# Mutating a helical minibinder against a Bro-N domain-containing protein

A phenylalanine at the end of a strand, directly beside a glutamate, marked one edge of the site studied here. The target, a bacterial Bro-N domain-containing protein, also presented further aromatic residues on its strands and a mixture of aliphatic and charged side chains on its helices.

Target sequence: MSNDIKLFEGNQIRSSWDNEKEEWYFSIVDIIGVLTDSKDSGAYWRKLKQRLKEEGSEVVTFCHVLKLKSPKDGKMYKTDVAS

Starting sequence of the 84-residue binder: SSEEEEEEEERRLLKKLKKNKKKIKKNNEEYERAAASSSSSSEEEEELMEELMEKLGKILGISIADIAAFFKRQQRREREREEE

In silico complex, binder last:
Amino acid sequence: MSNDIKLFEGNQIRSSWDNEKEEWYFSIVDIIGVLTDSKDSGAYWRKLKQRLKEEGSEVVTFCHVLKLKSPKDGKMYKTDVAS
Amino acid sequence: SSEEEEEEEERRLLKKLKKNKKKIKKNNEEYERAAASSSSSSEEEEELMEELMEKLGKILGISIADIAAFFKRQQRREREREEE
Repeated sequence: MSNDIKLFEGNQIRSSWDNEKEEWYFSIVDIIGVLTDSKDSGAYWRKLKQRLKEEGSEVVTFCHVLKLKSPKDGKMYKTDVAS
Repeated sequence: SSEEEEEEEERRLLKKLKKNKKKIKKNNEEYERAAASSSSSSEEEEELMEELMEKLGKILGISIADIAAFFKRQQRREREREEE
């Protein structure tokens, strides 16, 4: 898998190419940072994800977990992604 | 041609994203106001906050899909230009 950073309206969105599935995945927390002005996009997403599960939303079924590099420290962390 | 159709669809995605971004911003501001006043809140305010969060969740799910589609289209177009 290869990691890349996309820019949308001046915000970084992490992406990853999965060679086996031949599919691009995008970091949901980064997308939420673009869509909201939240000070903590991770906390925002965790609350939202829980609400979506309780409602039975199909959005949660499209979410996956991949390890992506954090722009803050360069370490790999499990990150919710969507394709 | 099909390039014009893809460019038009890309513009539609951008307009939809901007529209939904405004909705998210408005609802998020309302949620934050309700949360800030919740120290003396009633069950009615908690229900309002739940409704706002549910609405935000639906709009965000749609917007996540739209952003992913936008970048997938851009990458497909870049690959096609490099091949020819």

The binder engaged the site with two helices, and each design introduced mutations into the running best, initially this starting sequence. All structures and effects on binding were computational judgments drawn from predicted complexes, and none was measured.

## Design 1: K21H and L60F

K21H with L60F was predicted to be severely damaging. Binder Lys21, on helix 1, had formed a salt bridge with target Glu9 and touched Leu35, while Leu60, on helix 2, had rested against target Leu35, Tyr44 and Leu48. Histidine is shorter than lysine and mostly uncharged, and phenylalanine may have crowded the leucine's space. No reliable pose emerged to separate these explanations.

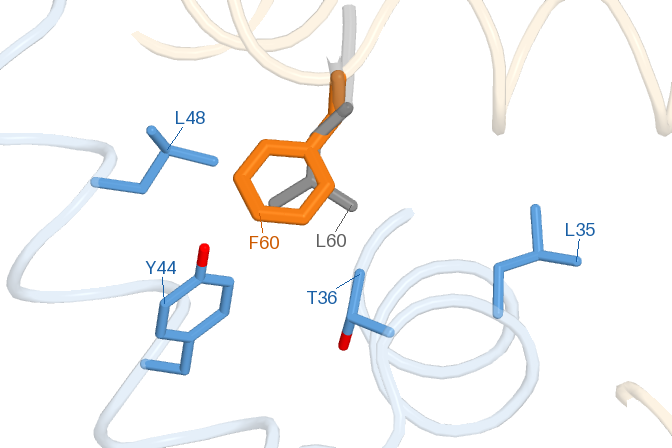
L60F near target Leu35, Thr36, Tyr44 and Leu48, with the old side chain gray, the new one orange and target residues blue. These views use one predicted model apiece and draw its polar contacts as dashes; the text goes by what most predictions agree on, which may be fewer bonds.

## Design 2: L14W and Y31Q

Predicted binding was weaker with L14W and Y31Q. On helix 1, binder Leu14 had lain against target Phe8, whereas Tyr31 had no persistent partner. Tryptophan may have been too bulky beside Phe8, but the variant's placement was uncertain and either mutation could have contributed.

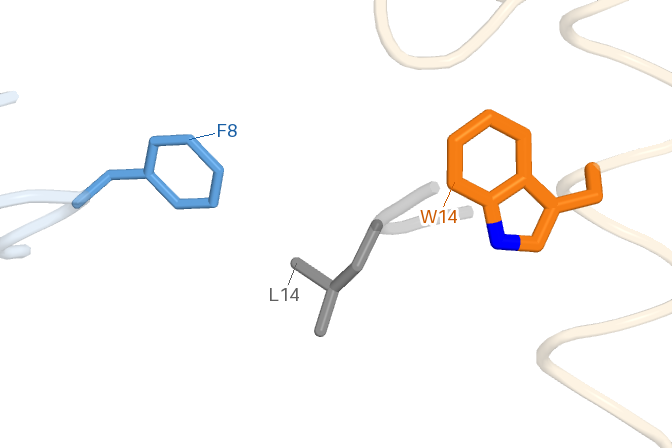
L14W beside target Phe8, with the variant superimposed on the earlier pose.

## Design 3: E54D and K58V

E54D and K58V together were predicted to be neutral. Binder residue 54 stayed near the like-charged target Glu55, so shortening it left the potential repulsion in place. Binder residue 58 merely exchanged a glancing contact with target Glu55 for one with Val59. The running best was unchanged.

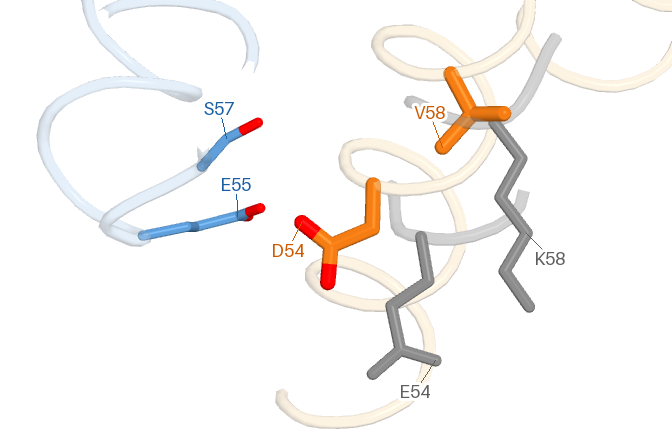
E54D and K58V near target Glu55 and Ser57, with the old binder superimposed on the new pose.

## Design 4: E54A and L60H

Combining E54A with L60H was predicted to be strongly deleterious. Alanine removed a negative charge near target Glu55, but histidine put a polar ring where binder Leu60 had met target Leu35, Tyr44 and Leu48. The complex could not be modelled with confidence. Both ring substitutions at position 60 had now fared badly, suggesting a preference for an aliphatic side chain, although neither was tested alone.

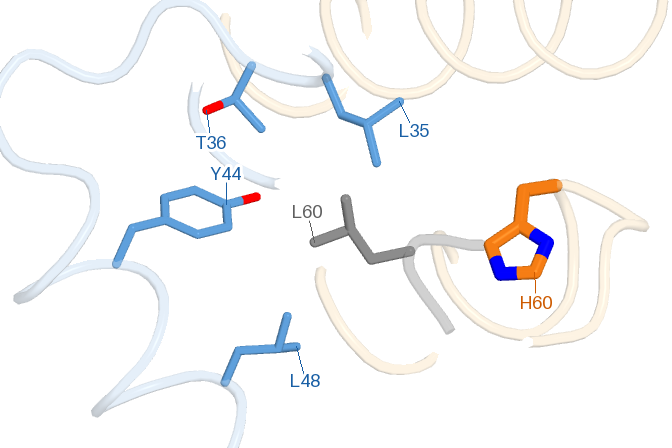
L60H among target Leu35, Thr36, Tyr44 and Leu48, superimposed on the earlier pose.

## Design 5: S63V and F70V

S63V and F70V were predicted to be tolerated, without improvement. Binder Val63 touched target Leu35 as serine had, while Val70 lost the phenylalanine's contact with target Phe8. Binder Leu14 and Phe71 also left Phe8, but new packing, including binder Ile67 against target Phe26, may have compensated.

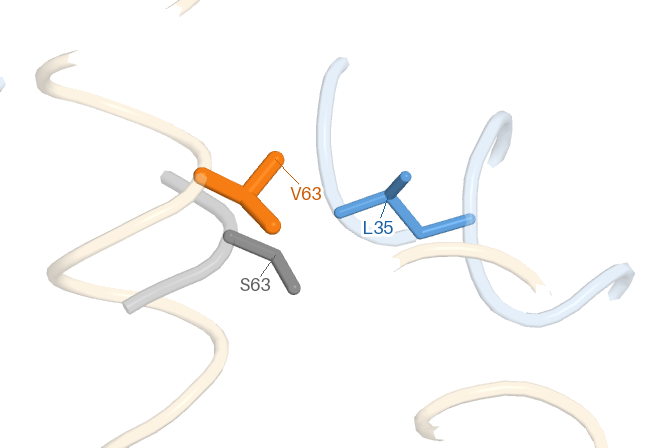
S63V beside target Leu35.

## Design 6: F71A and K72M

F71A with K72M left predicted binding essentially unchanged. Binder Phe71 had covered target Lys6, Phe8, Ile13 and Phe26, whereas alanine reached only Ile5 and Phe26. Methionine gave up the salt bridge from binder Lys72 to target Glu23. The binder shifted, bringing its Lys18 and Lys21 onto target Phe8, which perhaps offset these losses. Neither mutation was kept.

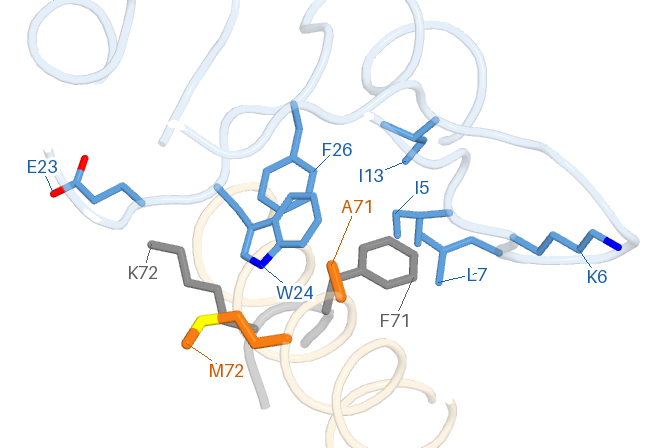
F71A and K72M near target Ile5, Lys6, Ile13, Glu23, Trp24 and Phe26.

## Design 7: A68G

A68G was predicted to be advantageous and became the running best. Binder Ala68 had pressed against target Phe26, which glycine only grazed. Removing the methyl group may have eased the fit of helix 2 against the ring, but glycine usually destabilizes helices, and the contacts alone did not explain the gain.

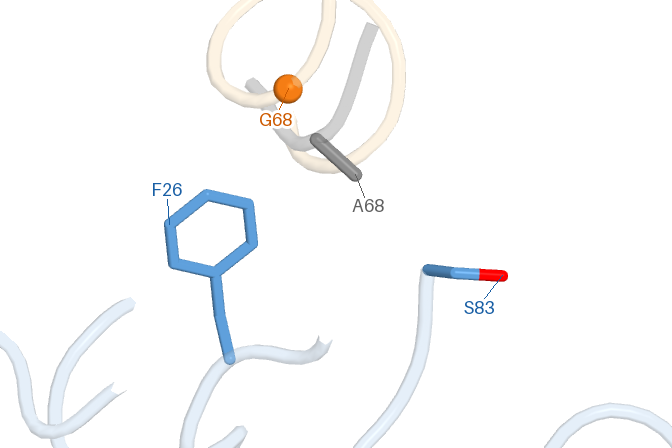
A68G near target Phe26 and Ser83.

## Design 8: M49E and G61R

Predicted binding was stronger with M49E and G61R, and both were carried forward. Binder Met49 had only brushed target Glu55, whereas glutamate formed salt bridges with target Lys47 and Arg51. Binder Arg61 lay against target Phe62, where glycine had made no lasting contact. Binder Glu46 also paired with target Arg51. Charge complementarity and added packing were both plausible contributors.

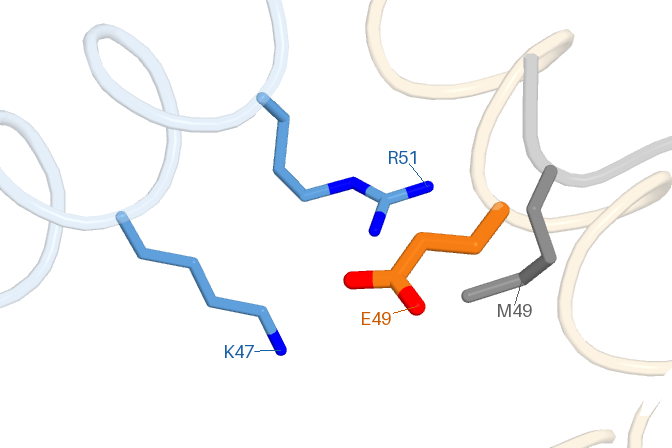
M49E with target Lys47 and Arg51.

## Design 9: E49L and F71I

The pair E49L and F71I was predicted to be neutral and was not adopted. Binder Leu49 lost both salt bridges and found no steady partner. Ile71 kept target Lys6 and Phe26 while exchanging Phe8 for Ile13. Unless the two effects cancelled, neither those salt bridges nor an aromatic residue at position 71 was essential.

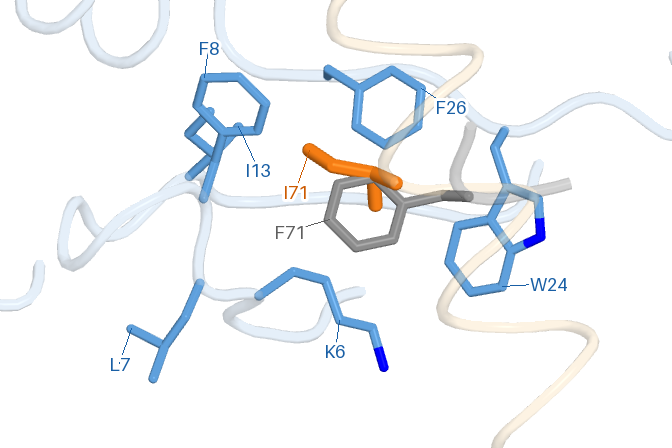
F71I near target Lys6, Phe8, Ile13, Trp24 and Phe26.

## Design 10: L17K

L17K was predicted to be deleterious. Like leucine, binder Lys17 touched target Phe8, and it added contact with Val34 and a salt bridge to Glu9. However, binder Lys21 lost its own bridge to Glu9 and paired with target Asp37. The new lysine thus seemed to displace an existing interaction while placing a charge against an aromatic surface better suited to leucine.

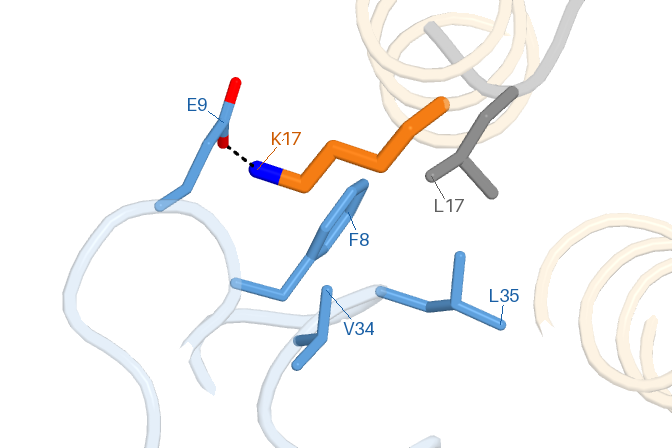
L17K near target Phe8, Glu9, Val34 and Leu35.

## Design 11: I64L and I67L

I64L with I67L was predicted to be highly beneficial, giving a new running best. Binder Leu64 retained target Ile31, Ala82 and Ser83 and additionally reached Phe26 and Phe62. Leu67 kept target Phe26 and Ile31 but released Phe8. Leucine branches farther from the backbone than isoleucine and favors helices more, so it may have filled this hydrophobic patch better.

On helix 1, binder Lys21 gained a salt bridge to target Asp37, and Asn28 a hydrogen bond to the backbone of target Thr36. The improvement came despite binder Glu46 and Glu49 losing their bridges to target Arg51.

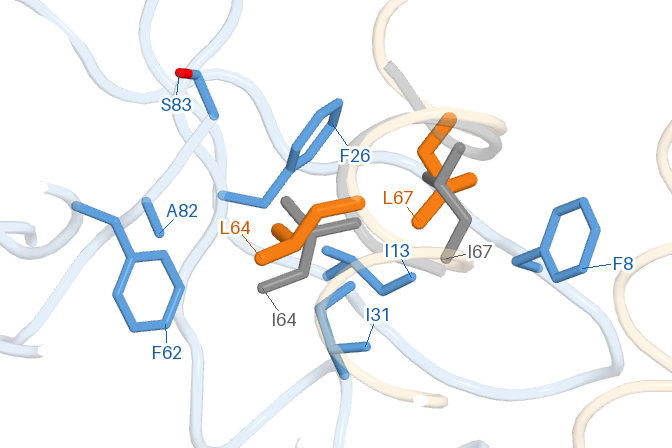
I64L and I67L among target Phe8, Phe26, Ile31, Phe62, Ala82 and Ser83.

## Design 12: E46D and L64I

Predicted binding was much weaker with E46D and L64I. Restoring isoleucine at binder position 64 forfeited target Phe26 and Phe62, and binder Asn28 let go of target Thr36. Binder residue 46 went from no steady contact to skimming target Arg51. The reversion was therefore the likelier cause, though it was not isolated.

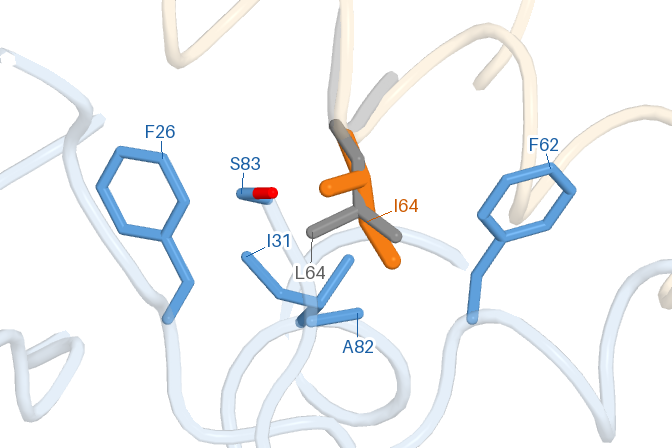
L64I among target Phe26, Ile31, Phe62, Ala82 and Ser83.

## Design 13: K72N

K72N alone was predicted to be very damaging. Binder Lys72 had lain along target Trp17, hydrogen bonded to the Glu22 backbone and paired with Glu23. The short, neutral asparagine managed only a hydrogen bond to target Trp24. Reach and charge apparently mattered in this pose, although methionine had been tolerated alongside F71A in an earlier, shifted one.

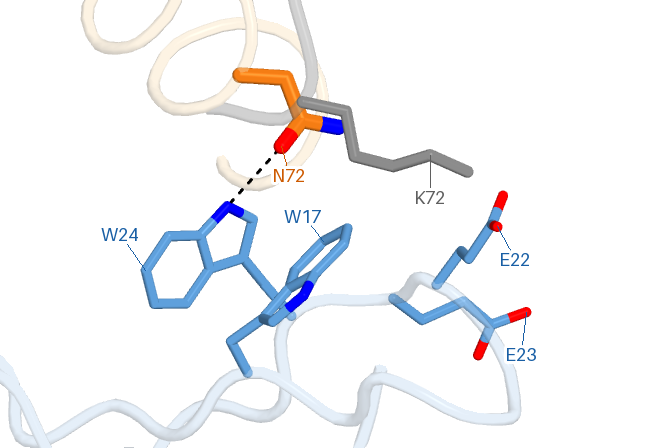
K72N near target Trp17, Glu22, Glu23 and Trp24.

## Design 14: K21E and L67Q

K21E and L67Q were jointly predicted to be severely deleterious. Binder Lys21 had bridged target Glu9 and Asp37 and hydrogen bonded to the Val34 backbone, so glutamate would be expected to meet repulsion. Glutamine introduced a polar amide where binder Leu67 had contacted target Phe26 and Ile31. Either could explain why no dependable pose was found.

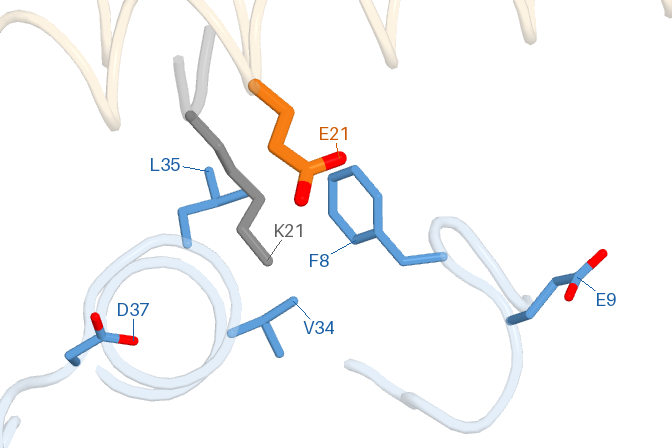
K21E near target Phe8, Glu9, Val34, Leu35 and Asp37.

## Design 15: E50A and M53A

With E50A and M53A, predicted binding fell sharply. Binder residue 50 lost its salt bridge to target Arg51 and instead touched Glu55. Binder Met53 had stretched across target Lys47 and Leu48, whereas alanine packed only against Arg51. Binder Asn28 also lost target Thr36 and Tyr44, suggesting that the disturbance spread to helix 1.

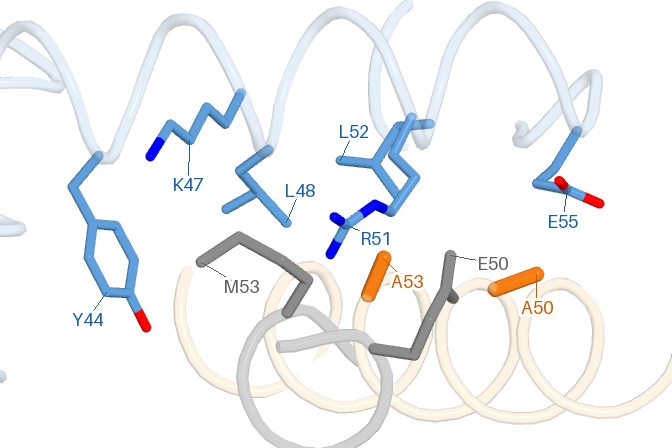
M53A and E50A near target Tyr44, Lys47, Leu48, Arg51 and Glu55.

## Design 16: M53A

By itself, M53A was predicted to be strongly damaging. Binder Ala53 made only marginal contact with target Leu48, Arg51, Leu52 and Glu55, and binder Asn28 again lost its hydrogen bonds. This mutation thus sufficed for a large loss, probably because methionine's long nonpolar chain helped seat the binder on the target helix.

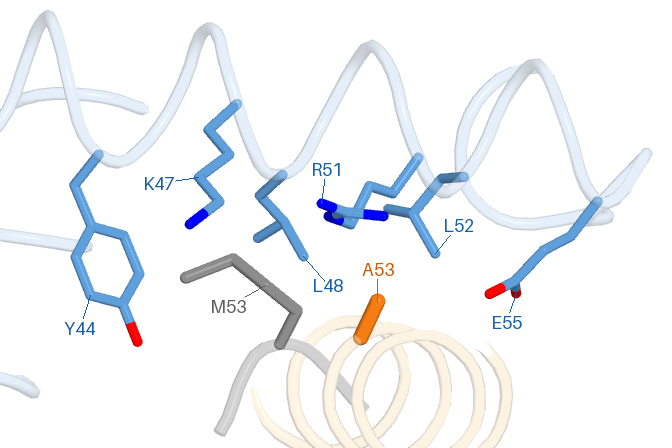
M53A near target Lys47, Leu48, Arg51, Leu52 and Glu55.

## Design 17: L13D and L14E

L13D with L14E weakened predicted binding. Both binder leucines had packed against target Phe8, but Asp13 made no stable contact and Glu14 scarcely reached the ring. The carboxylates probably gave it poor cover, and may also have been repelled by the neighboring target Glu9.

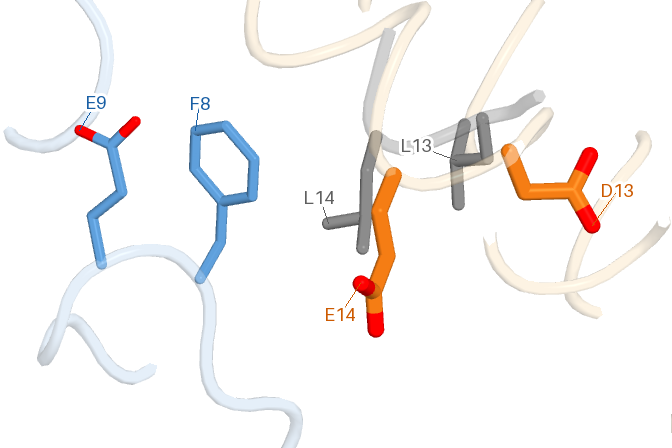
L14E and L13D near target Phe8 and Glu9.

## Design 18: E46D and M53A

E46D combined with M53A was predicted to be highly deleterious. Binder residue 46 had no steady partner before or after, while Ala53 again lost the methionine's packing on target Lys47 and Leu48. The pose shifted, bringing binder Glu50 and Glu54 near the like-charged target Glu55. Since M53A alone had produced a large predicted loss, there was no need to implicate E46D.

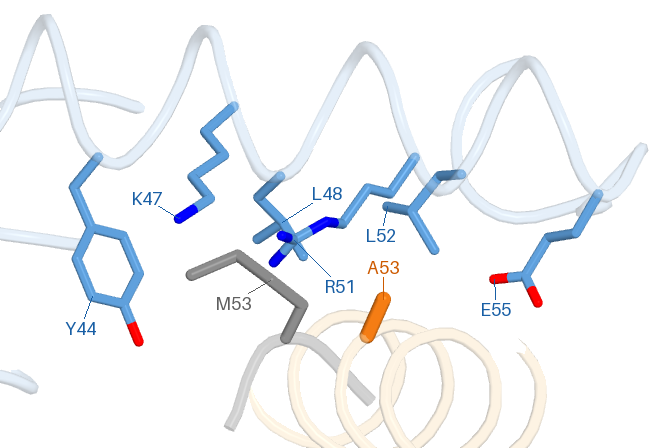
M53A near target Tyr44, Lys47, Leu48, Arg51 and Glu55.

## The selected binder

Design 11 was the overall best, carrying M49E, G61R, I64L, I67L and A68G. Its interface was modelled with confidence, and its predicted binding was much stronger than that of the starting binder.

Final sequence: SSEEEEEEEERRLLKKLKKNKKKIKKNNEEYERAAASSSSSSEEEEELEEELMEKLGKILRISLADLGAFFKRQQRREREREEE

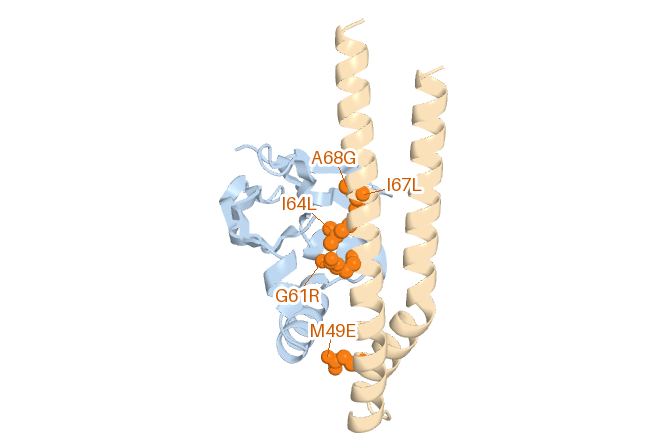
The final complex, with the target pale blue, the binder pale orange and side chains that differ from the start as orange spheres.

## What the predictions favored

The predictions favored a hydrophobic center on helix 2, with leucines at binder positions 60, 64 and 67 covering target Ile28, Ile31, Phe26 and Phe62, and glycine over alanine at 68. Binder Met53, against target Lys47 and Leu48, had the clearest individual support among the nonpolar residues. On helix 1, leucines at 13, 14 and 17 suited target Phe8.

Around this center, long positive side chains were favored at binder position 21, facing target Glu9 and Asp37, and at 72, facing target Glu23. Binder Arg61 against target Phe62 arrived in a beneficial pair, and the hydrogen bonds from binder Asn28 to target Thr36 and Tyr44 accompanied the best pose. Binder positions 49, 58, 63, 70 and 71 appeared more permissive.

The clearest changes to avoid were alanine at 53, asparagine at 72 and lysine at 17. Paired mutations also argued, less decisively, against rings at 60, isoleucine at 64, a polar residue at 67, loss of the positive charge at 21, and acidic or very bulky residues facing target Phe8.